# RusA minibinder notebook: one mutation at a time

Target, crossover junction endodeoxyribonuclease RusA: MTERIEFVLPYPPTVNTYWRRRGSTYFVSKAGERYRRDVALIVRQQRLKLNLSGRLAIKIIAEPPDKRRRDLDNILKAPLDALTHAGLLIDDEQFDEINIVRGQRVPGGRLGVKIYKIESE

Starting minibinder, the first working design: DLELIYRRMFNRAYWLVHDGEFREAAALYDIVIEYSKDPDMVEEAKNRRAYADEMIAKQDARNQ

The two are predicted to dock like this:
Amino acid sequence: MTERIEFVLPYPPTVNTYWRRRGSTYFVSKAGERYRRDVALIVRQQRLKLNLSGRLAIKIIAEPPDKRRRDLDNILKAPLDALTHAGLLIDDEQFDEINIVRGQRVPGGRLGVKIYKIESE
Amino acid sequence: DLELIYRRMFNRAYWLVHDGEFREAAALYDIVIEYSKDPDMVEEAKNRRAYADEMIAKQDARNQ
Repeated sequence: MTERIEFVLPYPPTVNTYWRRRGSTYFVSKAGERYRRDVALIVRQQRLKLNLSGRLAIKIIAEPPDKRRRDLDNILKAPLDALTHAGLLIDDEQFDEINIVRGQRVPGGRLGVKIYKIESE
Repeated sequence: DLELIYRRMFNRAYWLVHDGEFREAAALYDIVIEYSKDPDMVEEAKNRRAYADEMIAKQDARNQ
């Protein structure tokens, strides 16, 4: 029986908001650093600093905060980066399976996350 | 730590709602609402518990 890690994150900034460009380099923006900090607190408080190894699958429910049009792929990278930075996983390249679906609108927005290891061999 | 247990129940209930298991989700939300001392989680649980009731009513109506 594969153990599943389930938790809820704040709704993420888009990829274009999370990173900013300075000359020829990219940096995590102010909004990105805030999101990283918020995620790191959740990971610590819920004892999710697990440094998961191996191949992983992730399922995401994106519950947007309003009616504004948002592409699902534009909100994917921030939570993966923040979870890696927070120490839940080693590298977001570990994901062999990514499923993201749009859910209902909720005040403030939420991101439902489920992660589990993929059995191989 | 009991509050971590309630958080895990909240997180599990969140996914149960998504999976359409509204009665199971409601049961976990009820525990969170009654026993957790985290006011923000309790408020969110109350809102999602109410949504689960709405969906249970719709399911029950379809099965008539």

The structures and the outcomes in these notes are all computer predictions, and no experiment has checked them.

## Mutant 1: Leu4→Thr

The mutation Leu4→Thr, near the start of the binder's helix 1, was predicted to weaken binding by a large margin. In the working design, Leu4 rested against the target's Gln46 and Arg47. Thr4 held no lasting contact with the target. Threonine is smaller and more polar than leucine, so it probably could not cover the same surface. Leu4 was kept.

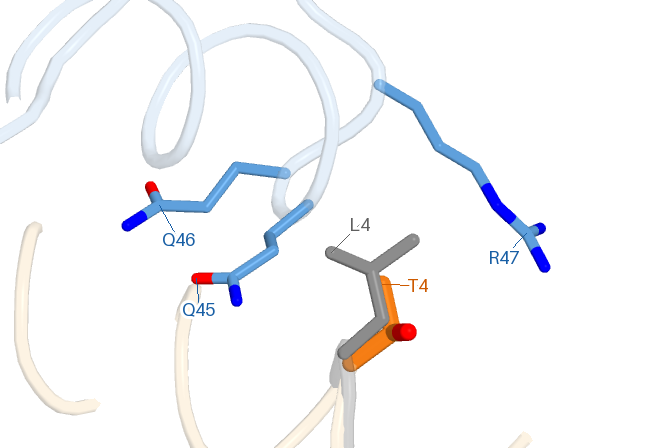
Close-up of Leu4→Thr, with the old side chain in gray, the new one in orange and the target's Gln45, Gln46 and Arg47 in blue. Only one of the repeated predictions is pictured each time, with dashes for its possible hydrogen bonds; the description keeps to bonds found in a majority of the models.

## Mutant 2: Asn11→Ser

Asn11→Ser, in the middle of helix 1, scored below the working design. Asn11 had touched the target's Glu6 and Phe7, and its side chain made hydrogen bonds to the backbone of Glu6 and to Gln46. Ser11 kept only the contact with Glu6. The binder's Tyr51, in helix 3, gained a hydrogen bond to the target's Gln104, but this did not make up the predicted loss. Serine is polar too, but shorter, which may be why it lost both hydrogen bonds. The working design kept Asn11.

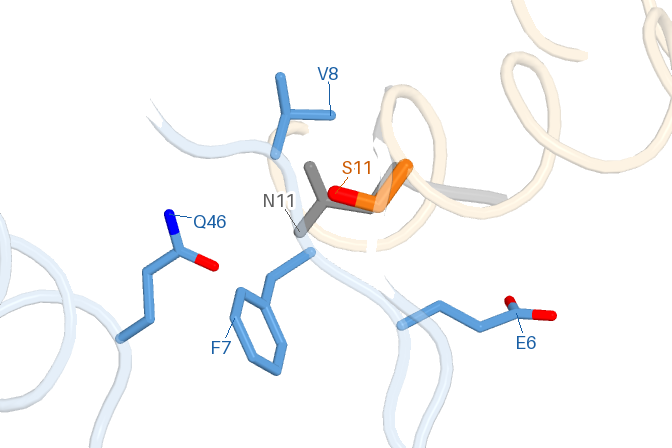
Close-up of Asn11→Ser with the target's Glu6, Phe7, Val8 and Gln46.

## Mutant 3: Phe10→Ile

With Phe10→Ile, also in helix 1, predicted affinity decreased. Phe10 had made only marginal contact with the target's Val8, and Ile10 made none that lasted. The larger changes lay elsewhere. Two salt bridges from the binder's helix 3 disappeared, Glu44 with the target's Arg110 and Arg48 with its Glu63, and Arg48 now sat near Arg110, which has the same charge. In return, the binder's Asp1 formed a salt bridge with the target's Arg47, and Tyr14 came to rest on Arg110. The lost helix 3 salt bridges may account for the result better than the small change at position 10 itself. Phe10 stayed in place.

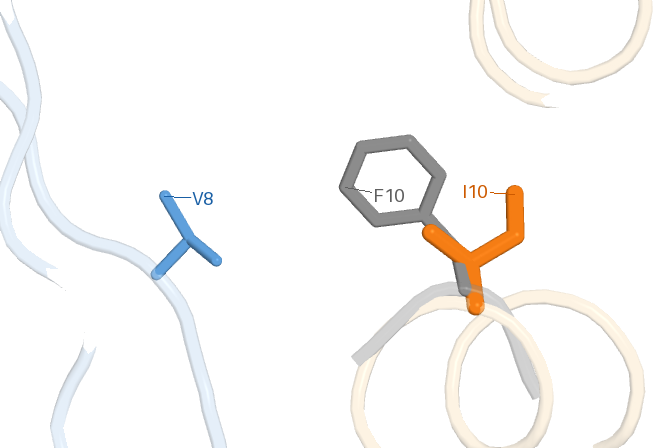
Close-up of Phe10→Ile with the target's Val8.

## Mutant 4: Trp15→His

The Trp15→His mutant, again in helix 1, was predicted to bind less well than the working design. Trp15 had covered a broad patch of the target: Glu6, Lys59, Ile61, Gly112, Val113 and Lys114. Its side chain also made a hydrogen bond to the backbone of Val113. His15 lost Lys59 and Ile61, although it made hydrogen bonds to the backbones of both Phe7 and Val113. Nearby, the binder's Asn11 lost its contact and hydrogen bond with Glu6, while Asp19 gained a salt bridge with Lys114. Histidine is aromatic but smaller and more polar than tryptophan, so it was probably a poorer cover for the nonpolar part of this patch. Trp15 remained.

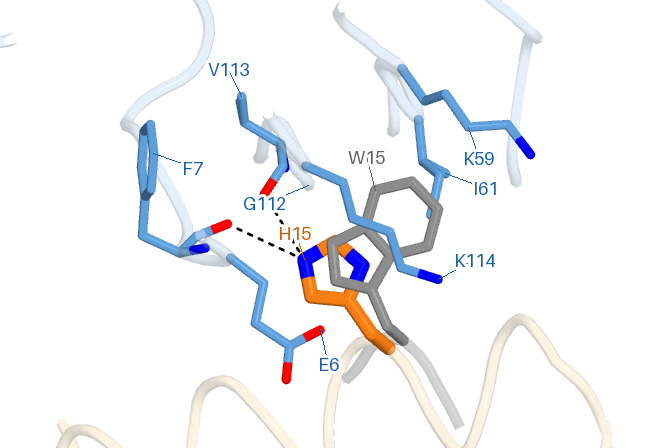
Close-up of Trp15→His with the target's Glu6, Phe7, Lys59, Ile61, Gly112, Val113 and Lys114.

## Mutant 5: Tyr14→Phe

Tyr14→Phe, next door in helix 1, was predicted to strengthen binding, and it was carried forward into the working design. Tyr14 had lain against the target's Val8, Glu63 and Gly112, with hydrogen bonds to Glu63 and to the backbone of Gly112. Phe14 gave up both hydrogen bonds, kept all three neighbors and added Ile61. The mutation removes a single hydroxyl group, so the ring without it seems to suit this largely nonpolar spot better, even at the cost of two hydrogen bonds.

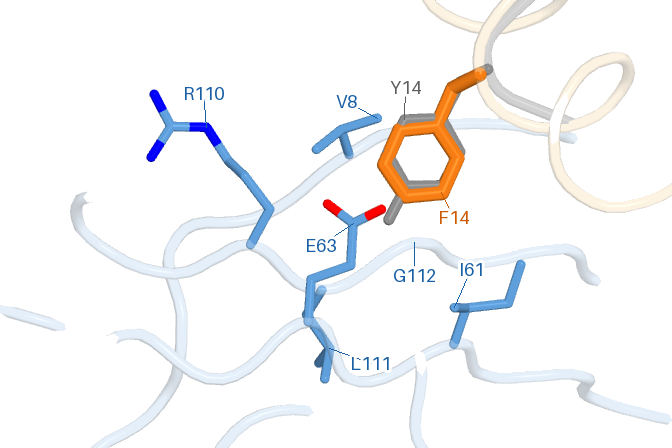
Close-up of Tyr14→Phe with the target's Val8, Ile61, Glu63, Arg110, Leu111 and Gly112.

## Mutant 6: His18→Val

His18→Val, one helical turn beyond Phe14, left predicted affinity about where it was. His18 and Val18 both rested on the target's Ile61. The binder's Arg12 no longer sat close to the target's Lys114, a neighbor of like charge, but easing that clash brought no clear predicted gain. Since both side chains reached the same residue, the flat result is unsurprising. His18 was retained.

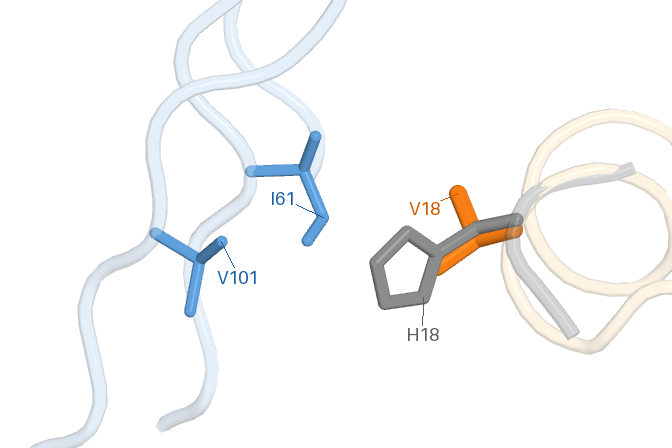
Close-up of His18→Val with the target's Ile61 and Val101.

## Mutant 7: Asn11→Asp

The mutation Asn11→Asp scored far below the working design. Asn11 had bonded to the backbone of the target's Glu6 and to Gln46, and had touched Glu6 and Phe7. Asp11 touched Phe7 and Val8 instead, with a hydrogen bond to the backbone of Val8, and lost its contacts with Glu6 and Gln46. Aspartate is close to asparagine in size but carries a negative charge, which was probably unwelcome beside the negative Glu6. The working design held on to Asn11.

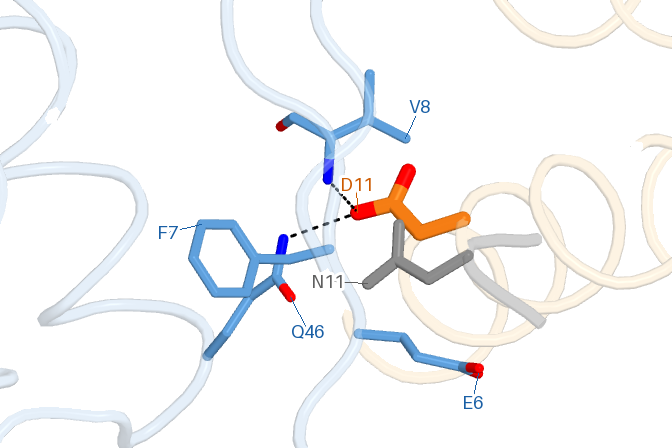
Close-up of Asn11→Asp with the target's Glu6, Phe7, Val8 and Gln46.

## Mutant 8: Phe14→His

Phe14→His was predicted to weaken binding greatly. Phe14 had been in contact with the target's Val8, Ile61, Glu63 and Gly112. The model could not place the mutant reliably against the target, so there are no new contacts to interpret. Histidine keeps an aromatic ring but makes it polar, and that polarity is the likeliest problem in a spot bordered by Val8 and Ile61. Phe14 stayed.

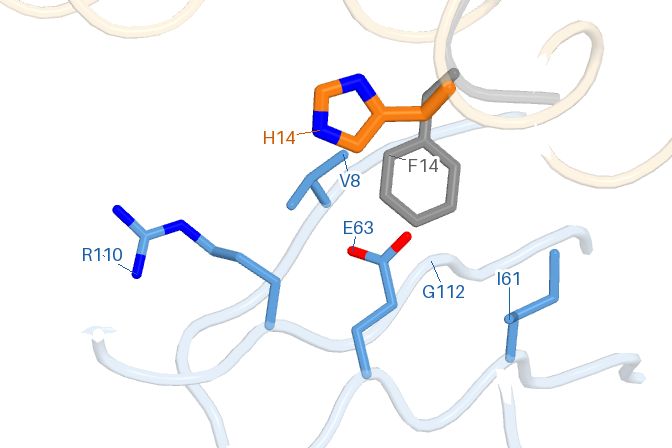
Close-up of Phe14→His with the target's Val8, Ile61, Glu63, Arg110 and Gly112.

## Mutant 9: Phe14→Asp

For Phe14→Asp, predicted affinity again fell far below that of the working design. The same four target contacts were at stake, and once more no trustworthy placement emerged from which to read replacements. Aspartate is small and negatively charged. It offers little to Val8 and Ile61, and the target's Glu63 close by carries the same charge, so a poor fit would be expected. Phe14 was left as it was.

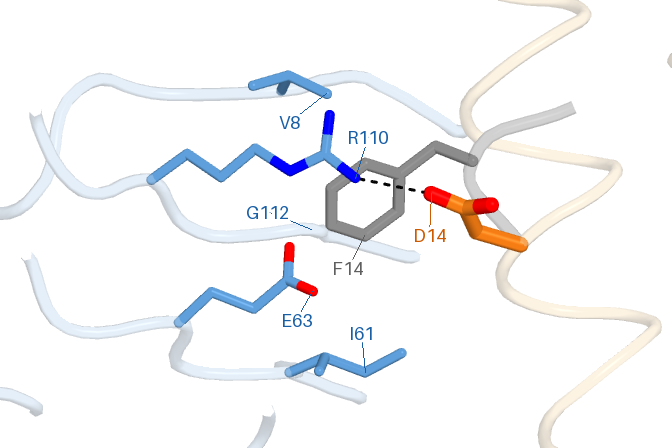
Close-up of Phe14→Asp with the target's Val8, Ile61, Glu63, Arg110 and Gly112.

## Mutant 10: Arg7→Leu

Arg7→Leu, one turn before Asn11 in helix 1, was predicted to cost a great deal of affinity. Arg7 had rested on the target's Gln46, and Leu7 rested on the same residue. The listed contacts therefore do not explain so large a drop. One possibility is that a nonpolar side chain is a poor partner for the polar Gln46. Arg7 was kept.

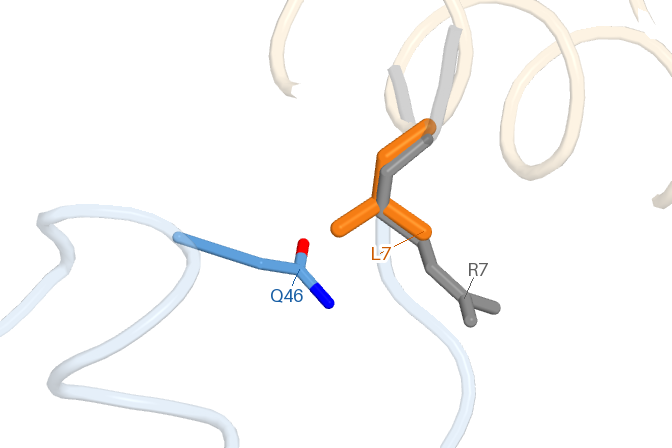
Close-up of Arg7→Leu with the target's Gln46.

## Mutant 11: Arg7→Lys

Arg7→Lys also scored below the working design, though not by as wide a margin as the leucine mutant. Lys7 kept the positive charge and the contact with the target's Gln46. Neither was enough to hold the predicted affinity, and the contacts give no reason why. Arg7 remained in the working design.

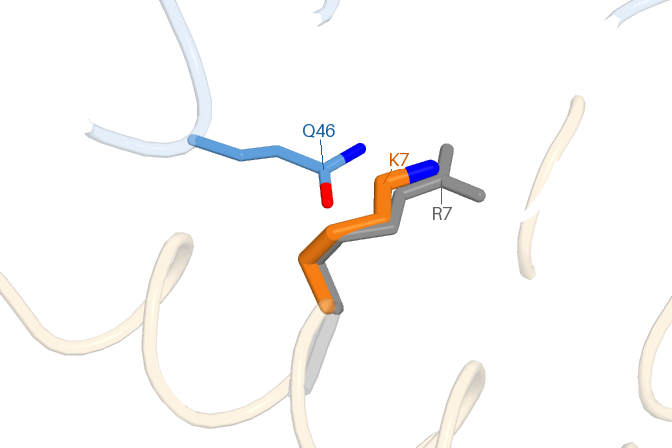
Close-up of Arg7→Lys with the target's Gln46.

## Mutant 12: Trp15→Glu

The Trp15→Glu mutant was predicted to bind far more weakly than the working design. Trp15 still covered the target's Glu6, Lys59, Ile61, Gly112, Val113 and Lys114, and bonded to the backbone of Val113. With Glu15 the model reached no dependable placement, so its contacts cannot be compared. Glutamate brings a negative charge in place of a large aromatic surface, a change that probably suits neither Ile61 and Val113 nor the negative Glu6. Trp15 was not replaced.

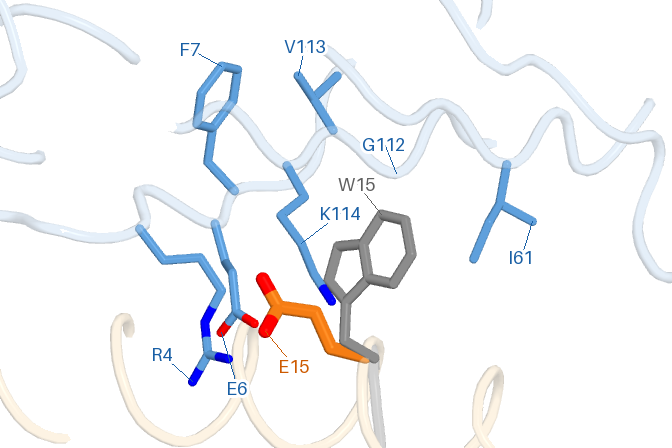
Close-up of Trp15→Glu, with the mutant laid onto the earlier design's pose and the target's Arg4, Glu6, Phe7, Ile61, Gly112, Val113 and Lys114 shown.

## Mutant 13: Arg7→Gly

Arg7→Gly led to a large predicted loss of affinity. Glycine has no side chain to offer, and the contact between Arg7 and the target's Gln46 vanished with nothing in its place. That loss is the simplest explanation, although glycine also tends to loosen helices, which may have added to the damage. The working design still carried Arg7.

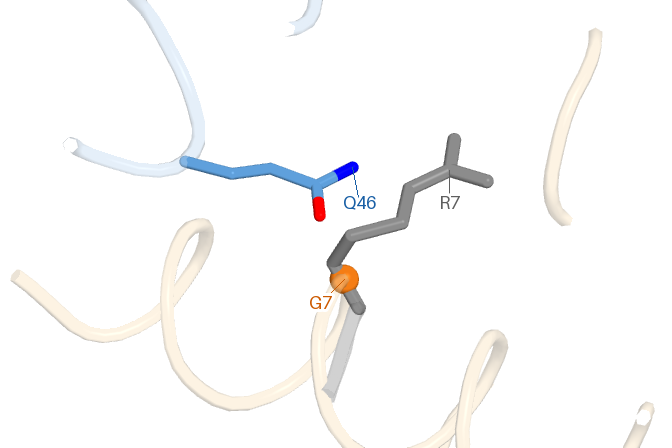
Close-up of Arg7→Gly with the target's Gln46.

## Mutant 14: Arg8→Phe

Arg8→Phe, the next position along helix 1, scored about level with the working design. Arg8 had only brushed the target's Gln46, and Phe8 did no more. Swapping a charged side chain for an aromatic one is a drastic change, so the flat result suggests that this position matters little to the predicted interface. Arg8 was kept.

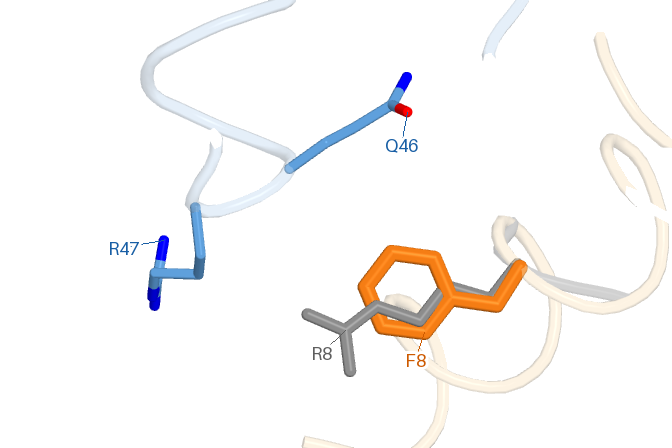
Close-up of Arg8→Phe with the target's Gln46 and Arg47.

## Mutant 15: Trp15→Phe

With Trp15→Phe, predicted affinity increased, and the mutation joined Tyr14→Phe in the working design. Phe15 still covered the target's Glu6, Ile61, Gly112, Val113 and Lys114. It lost the contact with Lys59 and the hydrogen bond to the backbone of Val113. A count of contacts would not have foretold a gain. A smaller, wholly nonpolar ring may simply fit this patch better than the bulkier tryptophan.

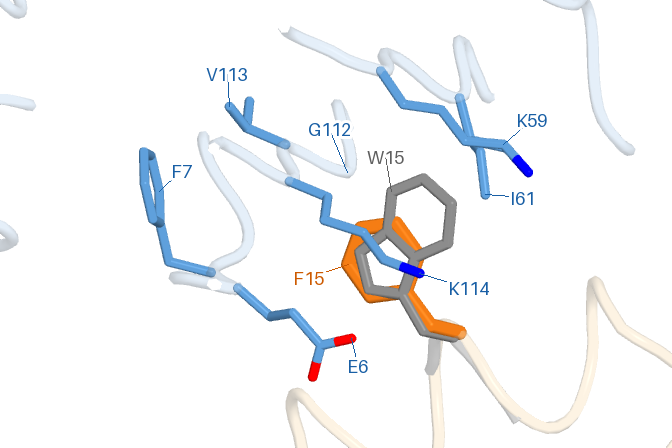
Close-up of Trp15→Phe with the target's Glu6, Phe7, Lys59, Ile61, Gly112, Val113 and Lys114.

## Mutant 16: Arg7→Gln

Arg7→Gln made no real difference to predicted binding. Gln7 rested on the target's Gln46 just as Arg7 had. Glutamine is polar but uncharged, so a positive charge does not appear to be essential here. The working design kept Arg7.

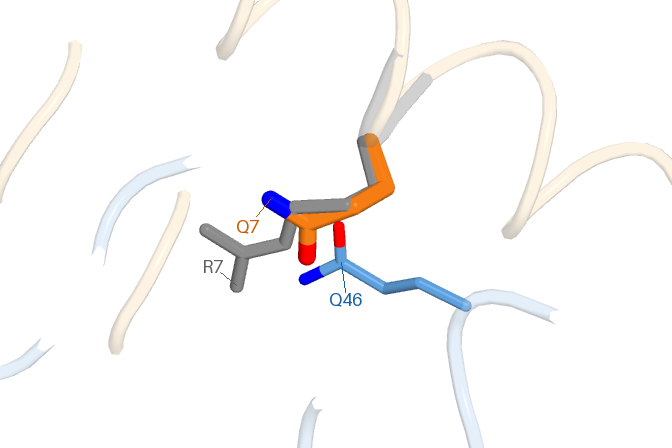
Close-up of Arg7→Gln with the target's Gln46.

## Mutant 17: Ile5→Leu

Ile5→Leu, near the start of helix 1, came out roughly even with the working design. Neither side chain held a lasting contact with the target, and the two are nonpolar and alike in size, so little change would be expected. Ile5 stayed.

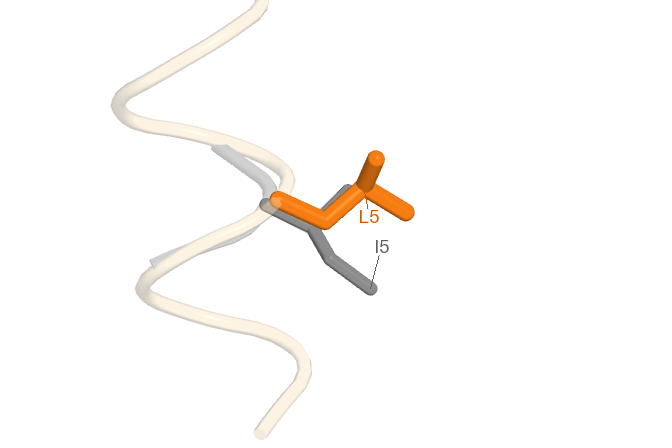
Close-up of Ile5→Leu, with no target residue close enough to be drawn.

## Mutant 18: Phe15→Leu

The Phe15→Leu mutant was predicted to bind less well than the working design. Leu15 kept the target's Glu6, Gly112 and Lys114 but lost Ile61 and Val113. The neighboring Phe14 shifted as well, giving up Ile61 and touching Arg110 instead. Leucine is nonpolar but lacks an aromatic ring, and it seems to have covered the patch less completely. Phe15 was retained.

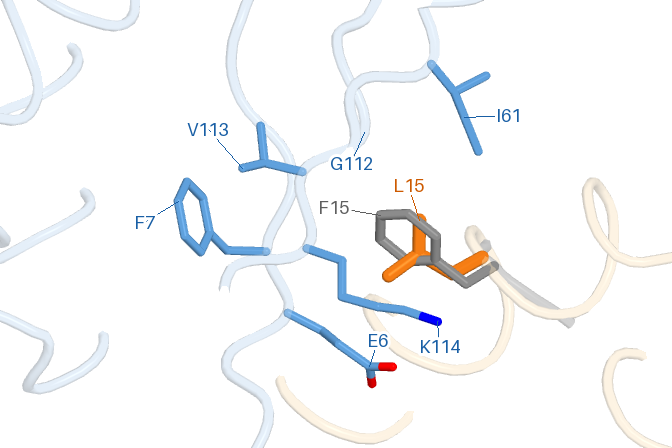
Close-up of Phe15→Leu with the target's Glu6, Phe7, Ile61, Gly112, Val113 and Lys114.

## Mutant 19: Met41→Leu

Met41→Leu, in helix 3, left predicted affinity essentially unchanged. Met41 had no lasting contact with the target, and neither did Leu41. One nonpolar side chain replaced another away from the interface, which fits the flat result. Met41 was kept.

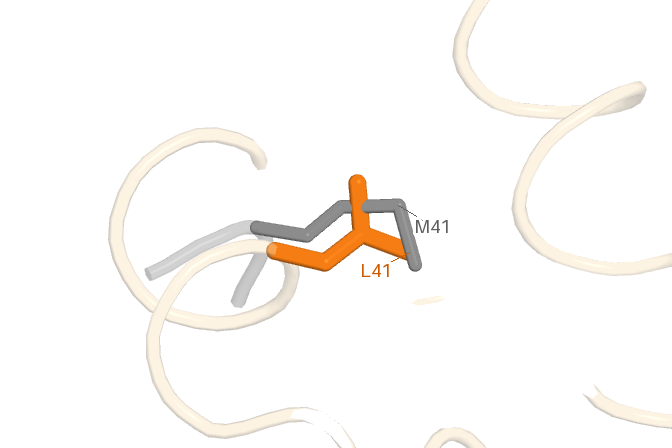
Close-up of Met41→Leu, with no target residue close enough to be drawn.

## The final design

The overall best was the working design carrying Tyr14→Phe and Trp15→Phe. It was predicted to bind far more strongly than the starting minibinder.

Final design: DLELIYRRMFNRAFFLVHDGEFREAAALYDIVIEYSKDPDMVEEAKNRRAYADEMIAKQDARNQ

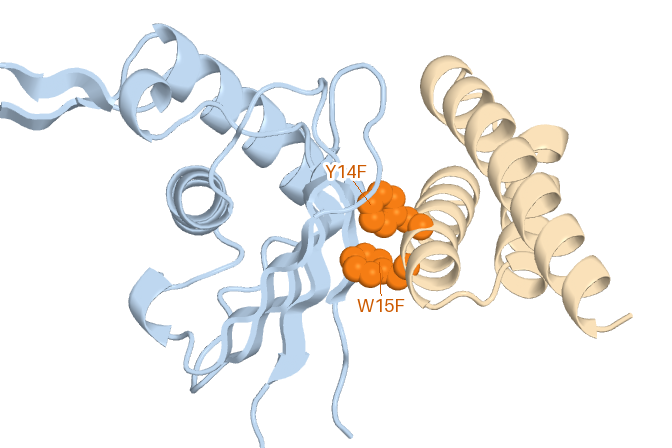
The whole final complex, with the target in pale blue, the binder in pale orange and the side chains that differ from the start as orange spheres.

## What this target wants from a binder

The predictions favor a binder whose helix 1 carries most of the interface, with two phenylalanines at its center. Position 14 faced the target's Val8, Ile61, Glu63 and Gly112, and the predictions favored a nonpolar aromatic ring there: phenylalanine beat tyrosine, while histidine and aspartate did very badly. Position 15 covered Glu6, Ile61, Gly112, Val113 and Lys114, and followed the same pattern. Phenylalanine was preferred to tryptophan and leucine, histidine was worse than tryptophan, and glutamate was far worse. At both positions, hydrogen bonds were given up without predicted harm once the ring suited the spot.

Around that center, the needs differed. Position 11 favored asparagine, which reached both the backbone of Glu6 and Gln46; serine lost those bonds, and the negative charge of aspartate was worse still. Position 4 favored leucine against Gln46 and Arg47, though only threonine was tried in its place. Position 7, beside Gln46, accepted arginine or glutamine but not leucine or glycine, and lysine also fell short for reasons the contacts do not show. Position 18 accepted histidine or valine against Ile61.

Three salt bridges completed the final interface: the binder's Arg12 with the target's Glu6, Glu44 with Arg110, and Arg48 with Glu63. None was tested by direct replacement. The two from helix 3 were lost in the weaker Phe10→Ile mutant, which hints that they are worth keeping but does not prove it. Positions 5, 8 and 41 tolerated the single change tried at each.

The predictions therefore advise against polar or charged side chains at positions 14 and 15, and against a negative charge at position 11 beside Glu6.